The binder, an antibody Fv, covered a patch of a chordate FHA domain-containing protein where strands meet neighboring loops, a surface of acidic, basic, polar and nonpolar side chains. No structure or outcome here was measured; each effect on binding was inferred from how a structure prediction model rated the interface.

Target sequence: MKGYLKTTGWVFKLQAETTTVGTHRDCDLCLQNGGVEEHHALIEWSKSEPCFVLSDLNSAHGTYVNDCRIHNAAVRLTPGDELHFGYGGSTYQLAVESPSMSDIIYKLSICV

Starting design: VH: QVQLVQSGAELKKPGSSVKVSCKASGYSFTVYSINWVKQAPGQGLEWIGRIFPYNGETHYNQDFKDKATLTVDKSTNTAYMELSSLRSEDTAVYYCARNHKGGGLDWGQGTLVTVSS VL: DIQMTQSPSTLSASVGDRVTITCKASENIDFFVSWYQQKPGKAPKLLIYGADSLHTGVPSRFSGSGSGTDFTLTISSLQPDDFATYYCGQYDNYDRTFGQGTKVEVK

Structure prediction before any mutation:
């Protein structure tokens, strides 16, 4: 399976297993914007659905899918869904097809 | 400091079972998968499967789906692998390994399982 | 499943040599390759993740490169501590697979 989070200026490749989101330096997507917990959210591939699933880890300021807050819950993601975490950060769009290699900066792990 | 400490060596007879433990410390146990890897004597590395402690979800190498069972105990930060119906070809060192950020593996010290007829 | 083929299987080298080990994937795996060092009786040790990212504490003489199907681990100047077996591993698919290993031994 393939999954990407697209944002302005770069693309983040989702792992085949769990992608961690939070302020902790060991998170795969390390976010520095406001309202982000140390371990804030998880994005994982669910074999049984099949799809990517976003789980909020009981965050105080929220995990959002298409501007709708998910609170301490897991939701199925659809290509094109827009995600954001806490407040004041970037919006990430789920894509399932690879962007052009010549136009995209790939990130394994990033802190923004 | 991340540590994975595995249970001690096992000497088993064919047809029996064994349960290897892997106690984790130094990180948030529930948010990182635990992988298990077999290394038979003088051989390379063979992935058995992984378990995600947050929800207990497992993924197995098809070659091991009827051999290995992976579980976790979140209250003790411990992962387990049970091998059933042991045969001589199950003799190996078995490793647990945590996903490092970016997807590399941090390994436990290994557990030698010897199956002797 | 994705097969990883390492070359060479065994490599004889002297201290100070530049050592190159290659790994070829049976299909495009982007950059999802890790490299491990293993000494006899010890667990594998992570060197490189994401094809070219050096794990914390690994000496800078180790480097990784490649994308797609062809990947390389390079030791710029071999040291006595570097005689070991090296493995590549892929993690682009939810099943992990490893190369068969490359033993680097004293010439």
């Amino acid at each position: 399976m393939k999954g990407y989070l697209k944002t302005t200026g770069w693309v983040f490749k989702l792992q085949a297993e769990t992608t961690t989101v939070g302020t902790h330096r060991d998170c795969d997507l390390c976010l520095q914007n406001g309202g982000v917990e140390e371990h804030h959210a998880l994005i994982e591939w669910s074999k049984s659905e099949p799809c990517f699933v976003l789980s909020d880890l009981n965050s105080a300021h929220g995990t959002y899918v298409n501007d709708c807050r998910i609170h301490n819950a897991a939701v199925r993601l659809t290509p094109g869904d827009e995600l954001h975490f806490g407040y004041g950060g970037s919006t990430y769009q789920l894509a399932v097809e690879s962007p052009s290699m010549s136009d995209i900066i790939y990130k394994l792990s990033i802190c923004v | 400091q991340v540590q994975l400490v595995q249970s001690g060596a096992e000497l088993k007879k064919p047809g029996s079972s064994v349960k290897v433990s892997c106690k984790a410390s130094g990180y948030s146990f529930t948010v990182y998968s635990i992988n298990w890897v077999k290394q038979a004597p003088g051989q390379g590395l063979e992935w058995i499967g992984r378990i995600f402690p947050y929800n207990g979800e497992t993924h197995y190498n098809q070659d091991f789906k009827d051999k290995a069972t992976l579980t976790v105990d979140k209250s003790t930060n411990t992962a387990y692998m049970e091998l059933s119906s042991l045969r001589s070809e199950d003799t190996a060192v078995y490793y647990c390994a945590r996903n490092h950020k970016g997807g590399g593996l941090d390994w436990g010290q290994g557990t030698l399982v010897t199956v002797s007829s | 499943d994705i097969q990883m083929t390492q070359s060479p299987s065994t490599l004889s080298a002297s201290v100070g040599d530049r050592v190159t080990i290659t790994c070829k994937a049976s299909e495009n795996i982007d950059f999802f390759v890790s490299w491990y060092q293993q000494k006899p009786g010890k667990a594998p040790k992570l060197l490189i993740y994401g094809a070219d990212s050096l794990h914390t504490g690994v000496p800078s003489r180790f480097s990784g490169s490649g994308s797609g199907t062809d990947f390389t681990l390079t030791i710029s100047s071999l040291q006595p501590d570097d005689f070991a077996t090296y493995y590549c591993g892929q993690y682009d698919n939810y099943d992990r697979t490893f190369g068969q290993g490359t033993k680097v031994e004293v010439k």

Binder residues are marked HC (heavy chain) or LC (light chain) and are numbered sequentially along each chain, not by an antibody scheme. Unmarked residues belong to the target. Each step was made on the current lead, initially the starting design, and compared with it.

Step 1, HC S33R + LC F31Y, was computed to be strongly unfavorable. HC Ser33 in CDR-H1 had only grazed Glu17 and Thr18, while LC Phe31 in CDR-L1 had rested on Lys13, Tyr106 and Leu108. The variant could not be placed reliably, and neither change could be singled out.

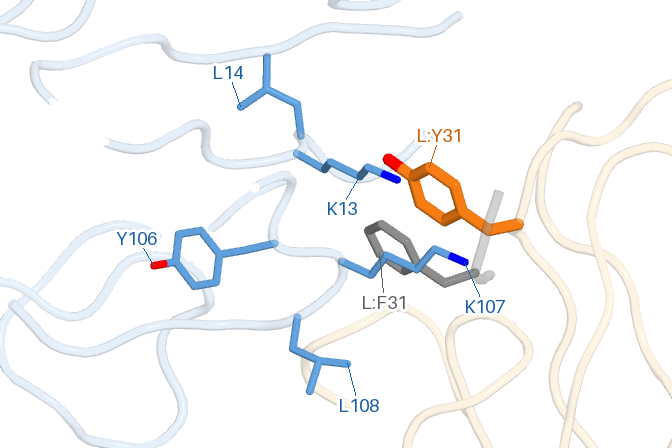
LC F31Y near Lys13, Tyr106 and Leu108, with the old side chain gray, the new one orange and target residues blue. The close-ups each come from a single predicted structure, whose polar contacts are dashed; a bond that most other predictions lack is treated as absent in the text.

In step 2, LC D92Y gave a much lower predicted affinity. LC Asp92 in CDR-L3 had lain at the fringe of Lys13 and Ala16, and the variant had no dependable binding geometry. Losing an acid near a lysine may have mattered, but such light contacts did not explain so large a drop.

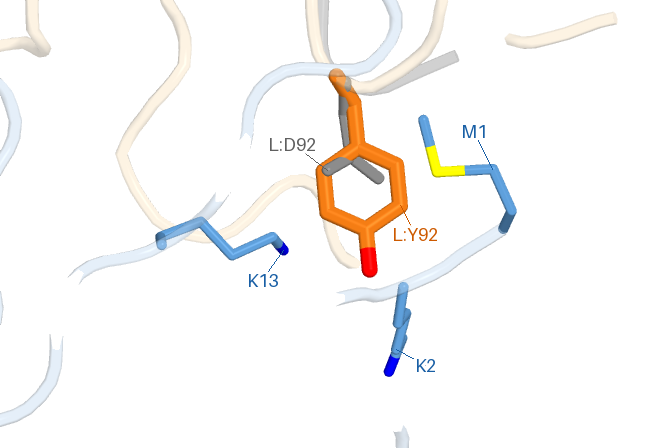
LC D92Y, overlaid on the earlier pose, near Met1, Lys2 and Lys13.

Step 3, HC S33N, was superior by the score and became the current lead. Where serine had scarcely reached the target, asparagine hydrogen-bonded to Thr18, and HC Tyr32 gained packing on His39. A slightly longer polar side chain appeared to bridge the gap without crowding it.

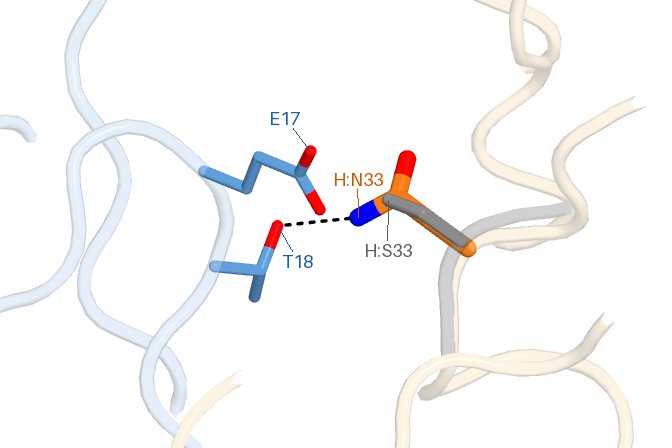
HC S33N beside Glu17 and Thr18.

With HC R50E + HC F52M + LC F32Q in step 4, predicted affinity was far lower. In CDR-H2, HC Arg50 had formed a salt bridge with Glu17, and HC Phe52 had covered Thr18, Leu42 and Glu44. LC Phe32 had touched Leu14 and Leu108. The variant's placement was uncertain. An acid facing Glu17 and the loss of aromatic packing were plausible causes, but were not separated.

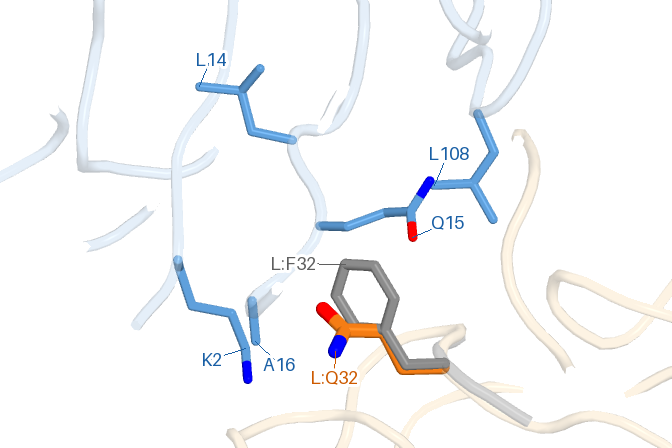
LC F32Q, overlaid on the earlier pose, near Leu14, Gln15 and Leu108.

Step 5, HC H100V, was computed to be favorable and was carried forward. Both side chains at this CDR-H3 position only brushed Asp28, so the contacts did not account for the gain.

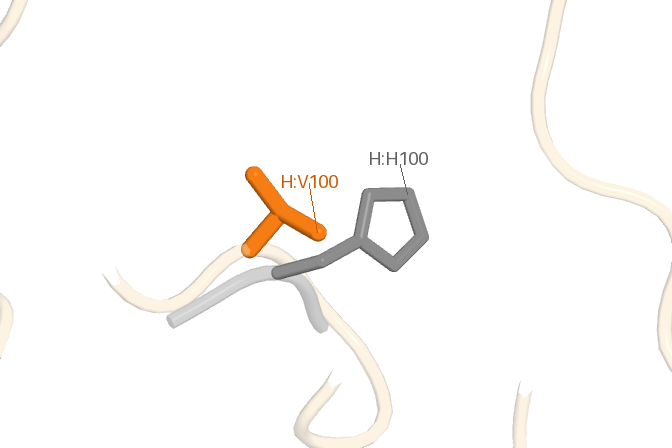
HC H100V, with no target residue near enough to be drawn.

Step 6, LC Y91F + LC D92Y, was greatly inferior by the score. LC Tyr91 had made glancing contact with Gln15, Ala16 and Leu108, and LC Asp92 had by then paired with Lys2. No reliable complex emerged. The result echoed step 2 and said little about LC Phe91 itself.

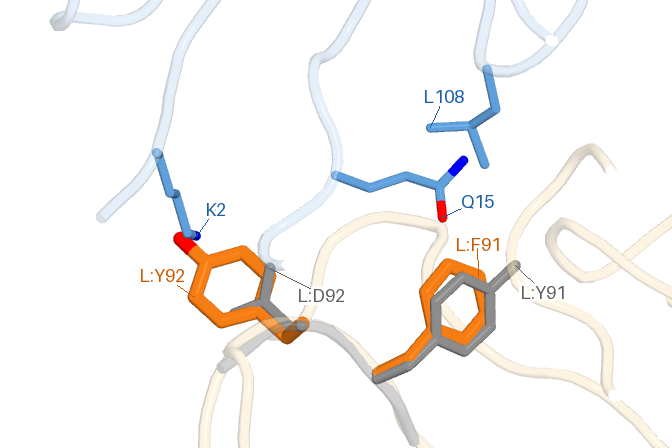
LC Y91F + LC D92Y, overlaid on the earlier pose, near Lys2, Gln15 and Leu108.

HC E57H, in step 7, left predicted affinity essentially unchanged. HC Glu57 in CDR-H2 had sat close to the like-charged Glu44. Histidine hydrogen-bonded to it instead, and LC Tyr91 gained packing on Leu108. Despite the better-matched chemistry, the change was not kept.

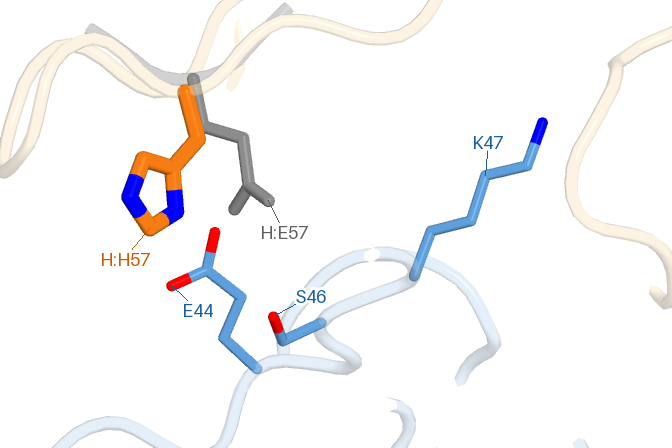
HC E57H near Glu44, Ser46 and Lys47.

In step 8, HC N99R + LC Y94E raised predicted affinity, and both changes entered the current lead. HC Asn99 in CDR-H3 had hydrogen-bonded to Glu17. Arginine lay along Glu17, hydrogen-bonded to Gln15 and the Thr18 backbone, and formed a salt bridge with Asp28. In CDR-L3, LC Glu94 kept the tyrosine's hydrogen bond to Trp45 and added a salt bridge with Lys47.

Nearby, HC Asn35 gained a hydrogen bond to Glu17 and HC Val31 packed on Thr20, while HC Arg50 lost its salt bridge and HC Asn33 traded its Thr18 bond for packing on Glu17. Each new charge met an opposite one, which probably helped, though their shares were unresolved.

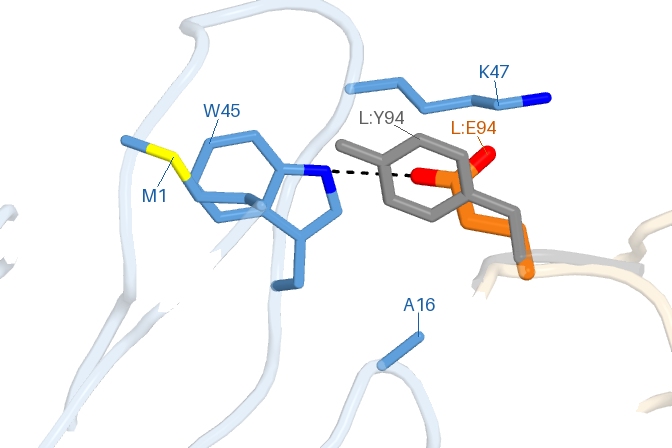
LC Y94E near Ala16, Trp45 and Lys47.

Step 9, HC G103S + LC D30G + LC F31R, was computed to be unfavorable. HC residue 103 remained marginal to Gln15. LC Gly30 gave up the aspartate's salt bridges with Lys2 and Lys13, and LC Arg31 barely reached Leu108, where phenylalanine had packed against both it and Tyr106. HC Val31 also left Thr20. The light-chain losses seemed the likelier cause, as they removed both charge pairing and nonpolar cover.

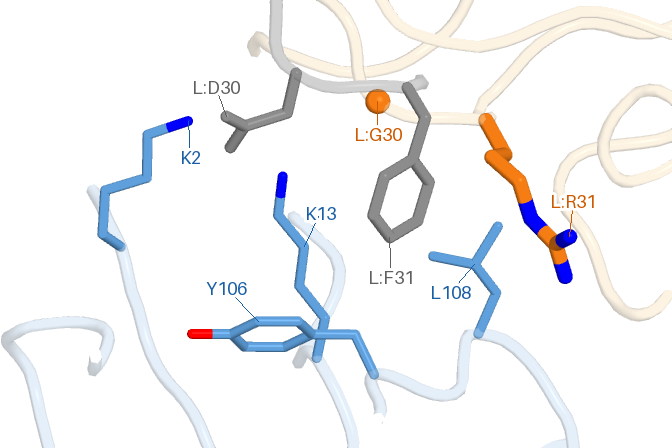
LC D30G + LC F31R near Lys2, Lys13, Tyr106 and Leu108.

Predicted affinity was lower in step 10, with HC N33Y + HC R99K. Lysine preserved most of the arginine's contacts but not the hydrogen bond to Gln15. HC Tyr33 reached past Glu17 to Thr18 and hydrogen-bonded to Glu44, yet HC Asn55 lost its own bond to Glu44, HC Tyr54 left Leu42 and HC Val31 left Thr20. The bulky ring may have displaced its neighbors, or lysine may have been a poorer anchor.

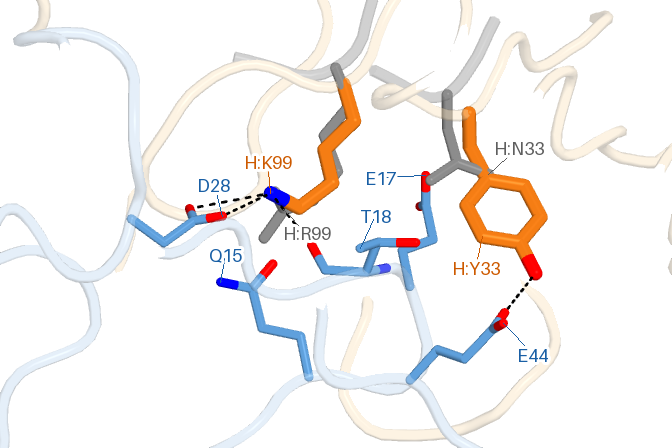
HC N33Y + HC R99K among Gln15, Glu17, Thr18, Asp28 and Glu44.

Step 11, HC N33R, was far inferior by the score. Arginine stayed against Glu17 and added a hydrogen bond to Thr18, but HC Val31 came away from Thr20 and Leu42, and HC Asn35 lost its bond to Glu17. Together with steps 1 and 10, this suggested too little room for a large side chain, even one of complementary charge.

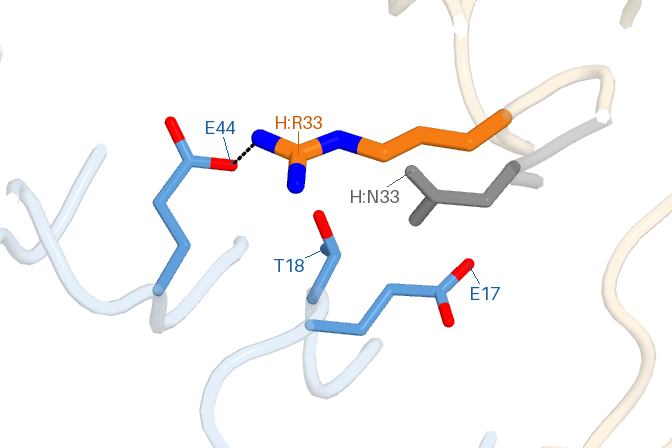
HC N33R near Glu17, Thr18 and Glu44.

In step 12, HC G102Y + LC D92K + LC E94Q was computed to be highly unfavorable. HC Gly102 had bonded to Asp28 through its backbone, LC Glu94 had engaged Trp45 and Lys47, and LC Asp92 had held no steady contact. The variant found no convincing pose. Added bulk in CDR-H3 or lost negative charge near the target's lysines could each have contributed.

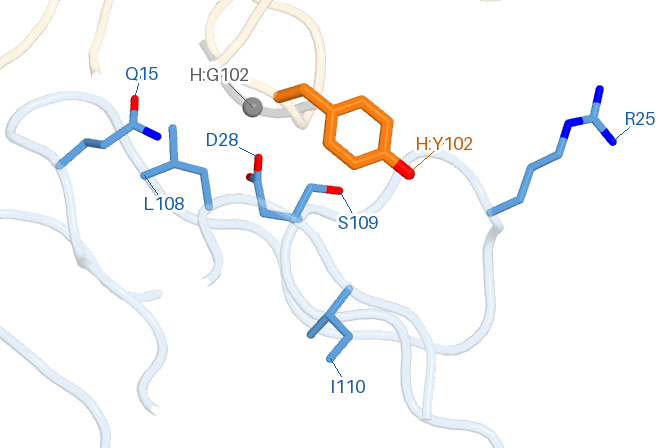
HC G102Y, overlaid on the earlier pose, near Gln15, Arg25, Asp28 and Leu108.

HC Y32K, in step 13, sharply lowered predicted affinity. The CDR-H1 tyrosine had packed on Thr20, whereas lysine made only a hydrogen bond to the Asp26 backbone. A flexible, charged chain apparently could not replace the ring's broad contact.

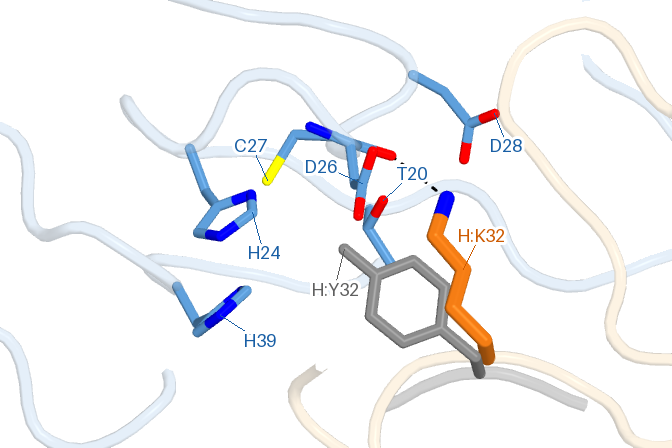
HC Y32K near Thr20, Asp26 and His39.

Step 14, LC E94F, was inferior by the score. Phenylalanine packed on Ala16, Trp45 and Lys47 but could form neither the hydrogen bond to Trp45 nor the salt bridge with Lys47. This suggested that polar pairing mattered more here than packing alone.

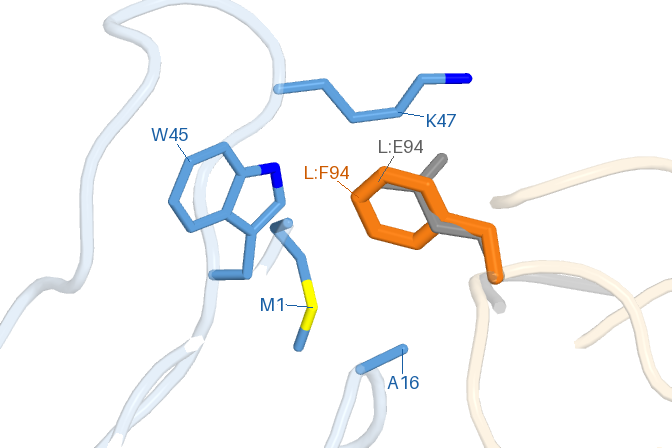
LC E94F near Ala16, Trp45 and Lys47.

Predicted affinity was higher after LC F32D in step 15, and the change was retained. The CDR-L1 phenylalanine had lain against Lys13, Gln15 and Leu108. Aspartate still touched Lys13 and Leu108 and added a salt bridge with Lys13. LC Asp92 also paired with Lys13, and the HC Gly102 backbone bonded to Gln15. A small acid seemed to suit this lysine better than a ring did.

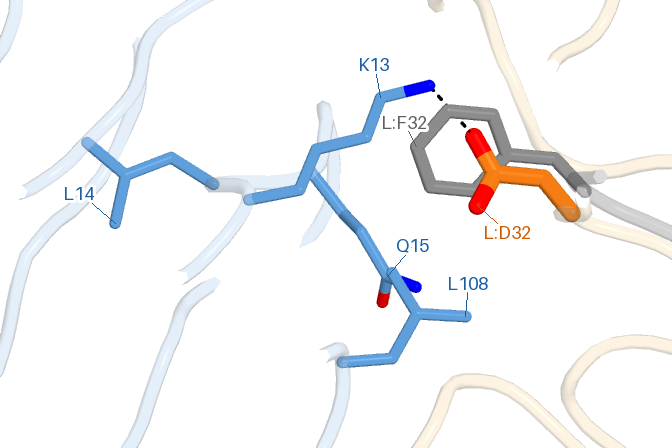
LC F32D near Lys13, Gln15 and Leu108.

Step 16, HC S28D, was computed to be neutral and was not adopted. Serine and aspartate both rested on His39 from CDR-H1, so the added charge found no new partner. HC Lys101 gained contact with Ser109 without evident benefit.

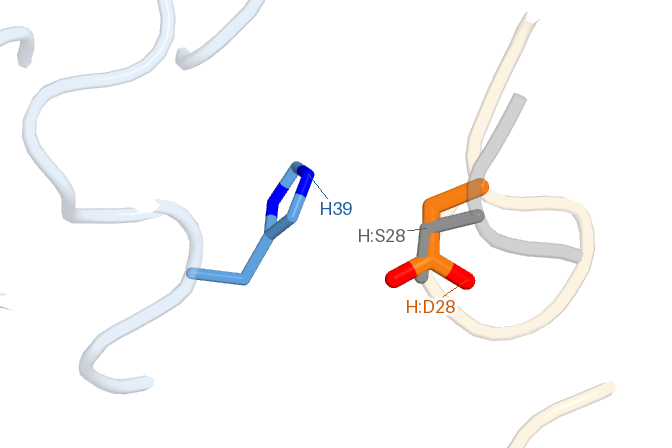
HC S28D beside His39.

Step 17, HC E57H + LC V33L + LC D92Y, was superior by the score and became the current lead. HC His57 again replaced a like-charge approach to Glu44 with a hydrogen bond, and LC residue 33 had no steady target contact before or after. LC Tyr92 exchanged salt bridges with Lys2 and Lys13 for packing and a hydrogen bond on Lys2.

No single change could be credited, since HC E57H alone had been neutral and LC D92Y alone strongly unfavorable in earlier backgrounds. The acids since added at LC 32 and LC 94 may have made LC Asp92 dispensable.

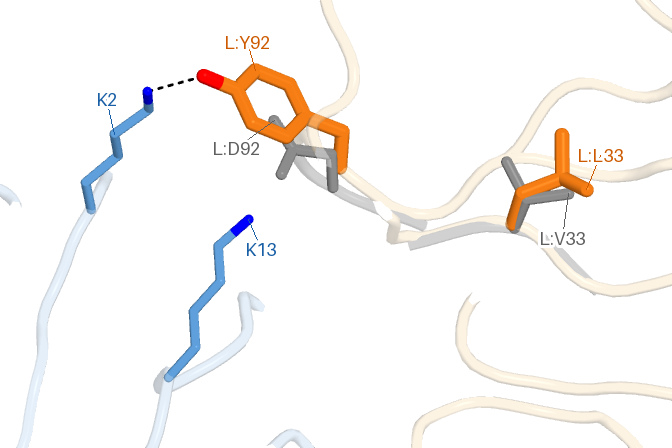
LC V33L + LC D92Y, with Lys2 and Lys13.

The best design overall came from step 17, and its predicted affinity was far higher than at the start, with a confidently modelled interface. It carried HC S33N + HC E57H + HC N99R + HC H100V + LC F32D + LC V33L + LC D92Y + LC Y94E.

Final design: VH: QVQLVQSGAELKKPGSSVKVSCKASGYSFTVYNINWVKQAPGQGLEWIGRIFPYNGHTHYNQDFKDKATLTVDKSTNTAYMELSSLRSEDTAVYYCARRVKGGGLDWGQGTLVTVSS VL: DIQMTQSPSTLSASVGDRVTITCKASENIDFDLSWYQQKPGKAPKLLIYGADSLHTGVPSRFSGSGSGTDFTLTISSLQPDDFATYYCGQYYNEDRTFGQGTKVEVK

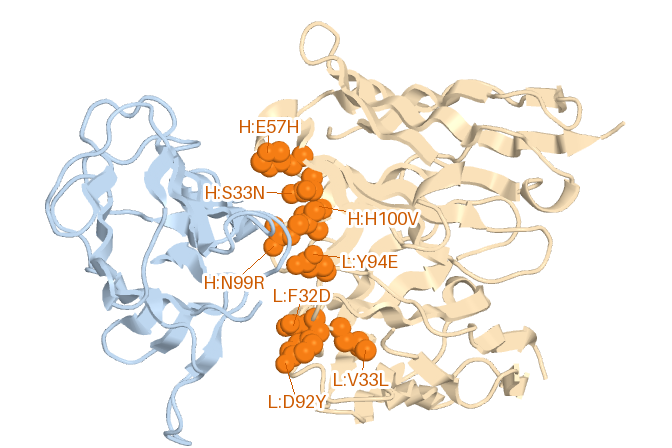
The final complex, with the target pale blue, the binder pale orange and side chains differing from the start as orange spheres.

The predictions favored a binder that matched the target's charges region by region. Around Glu17 and Asp28, they favored arginine at HC 99, supported by HC Asn35, LC Arg96 and the HC Gly102 backbone, with a compact asparagine at HC 33. Opposite the lysines they favored acids: aspartates at LC 30 and LC 32 for Lys13, and glutamate at LC 94 for Lys47 and Trp45. Aromatic packing came from HC Tyr32 on Thr20, HC Phe52 and HC Tyr54 on Leu42, and LC Phe31 on Tyr106 and Leu108, while HC Asn55 and HC His57 offered hydrogen bonds to Glu44.

The predictions argued against large side chains at HC 33, lysine at HC 32 and phenylalanine at LC 94. Acid at HC 50, bulk at HC 102 and loss of LC Asp30 or LC Phe31 were also suspect, though tested only in combinations. Tyrosine at LC 92 was favored only in a design with other acids facing the target's lysines.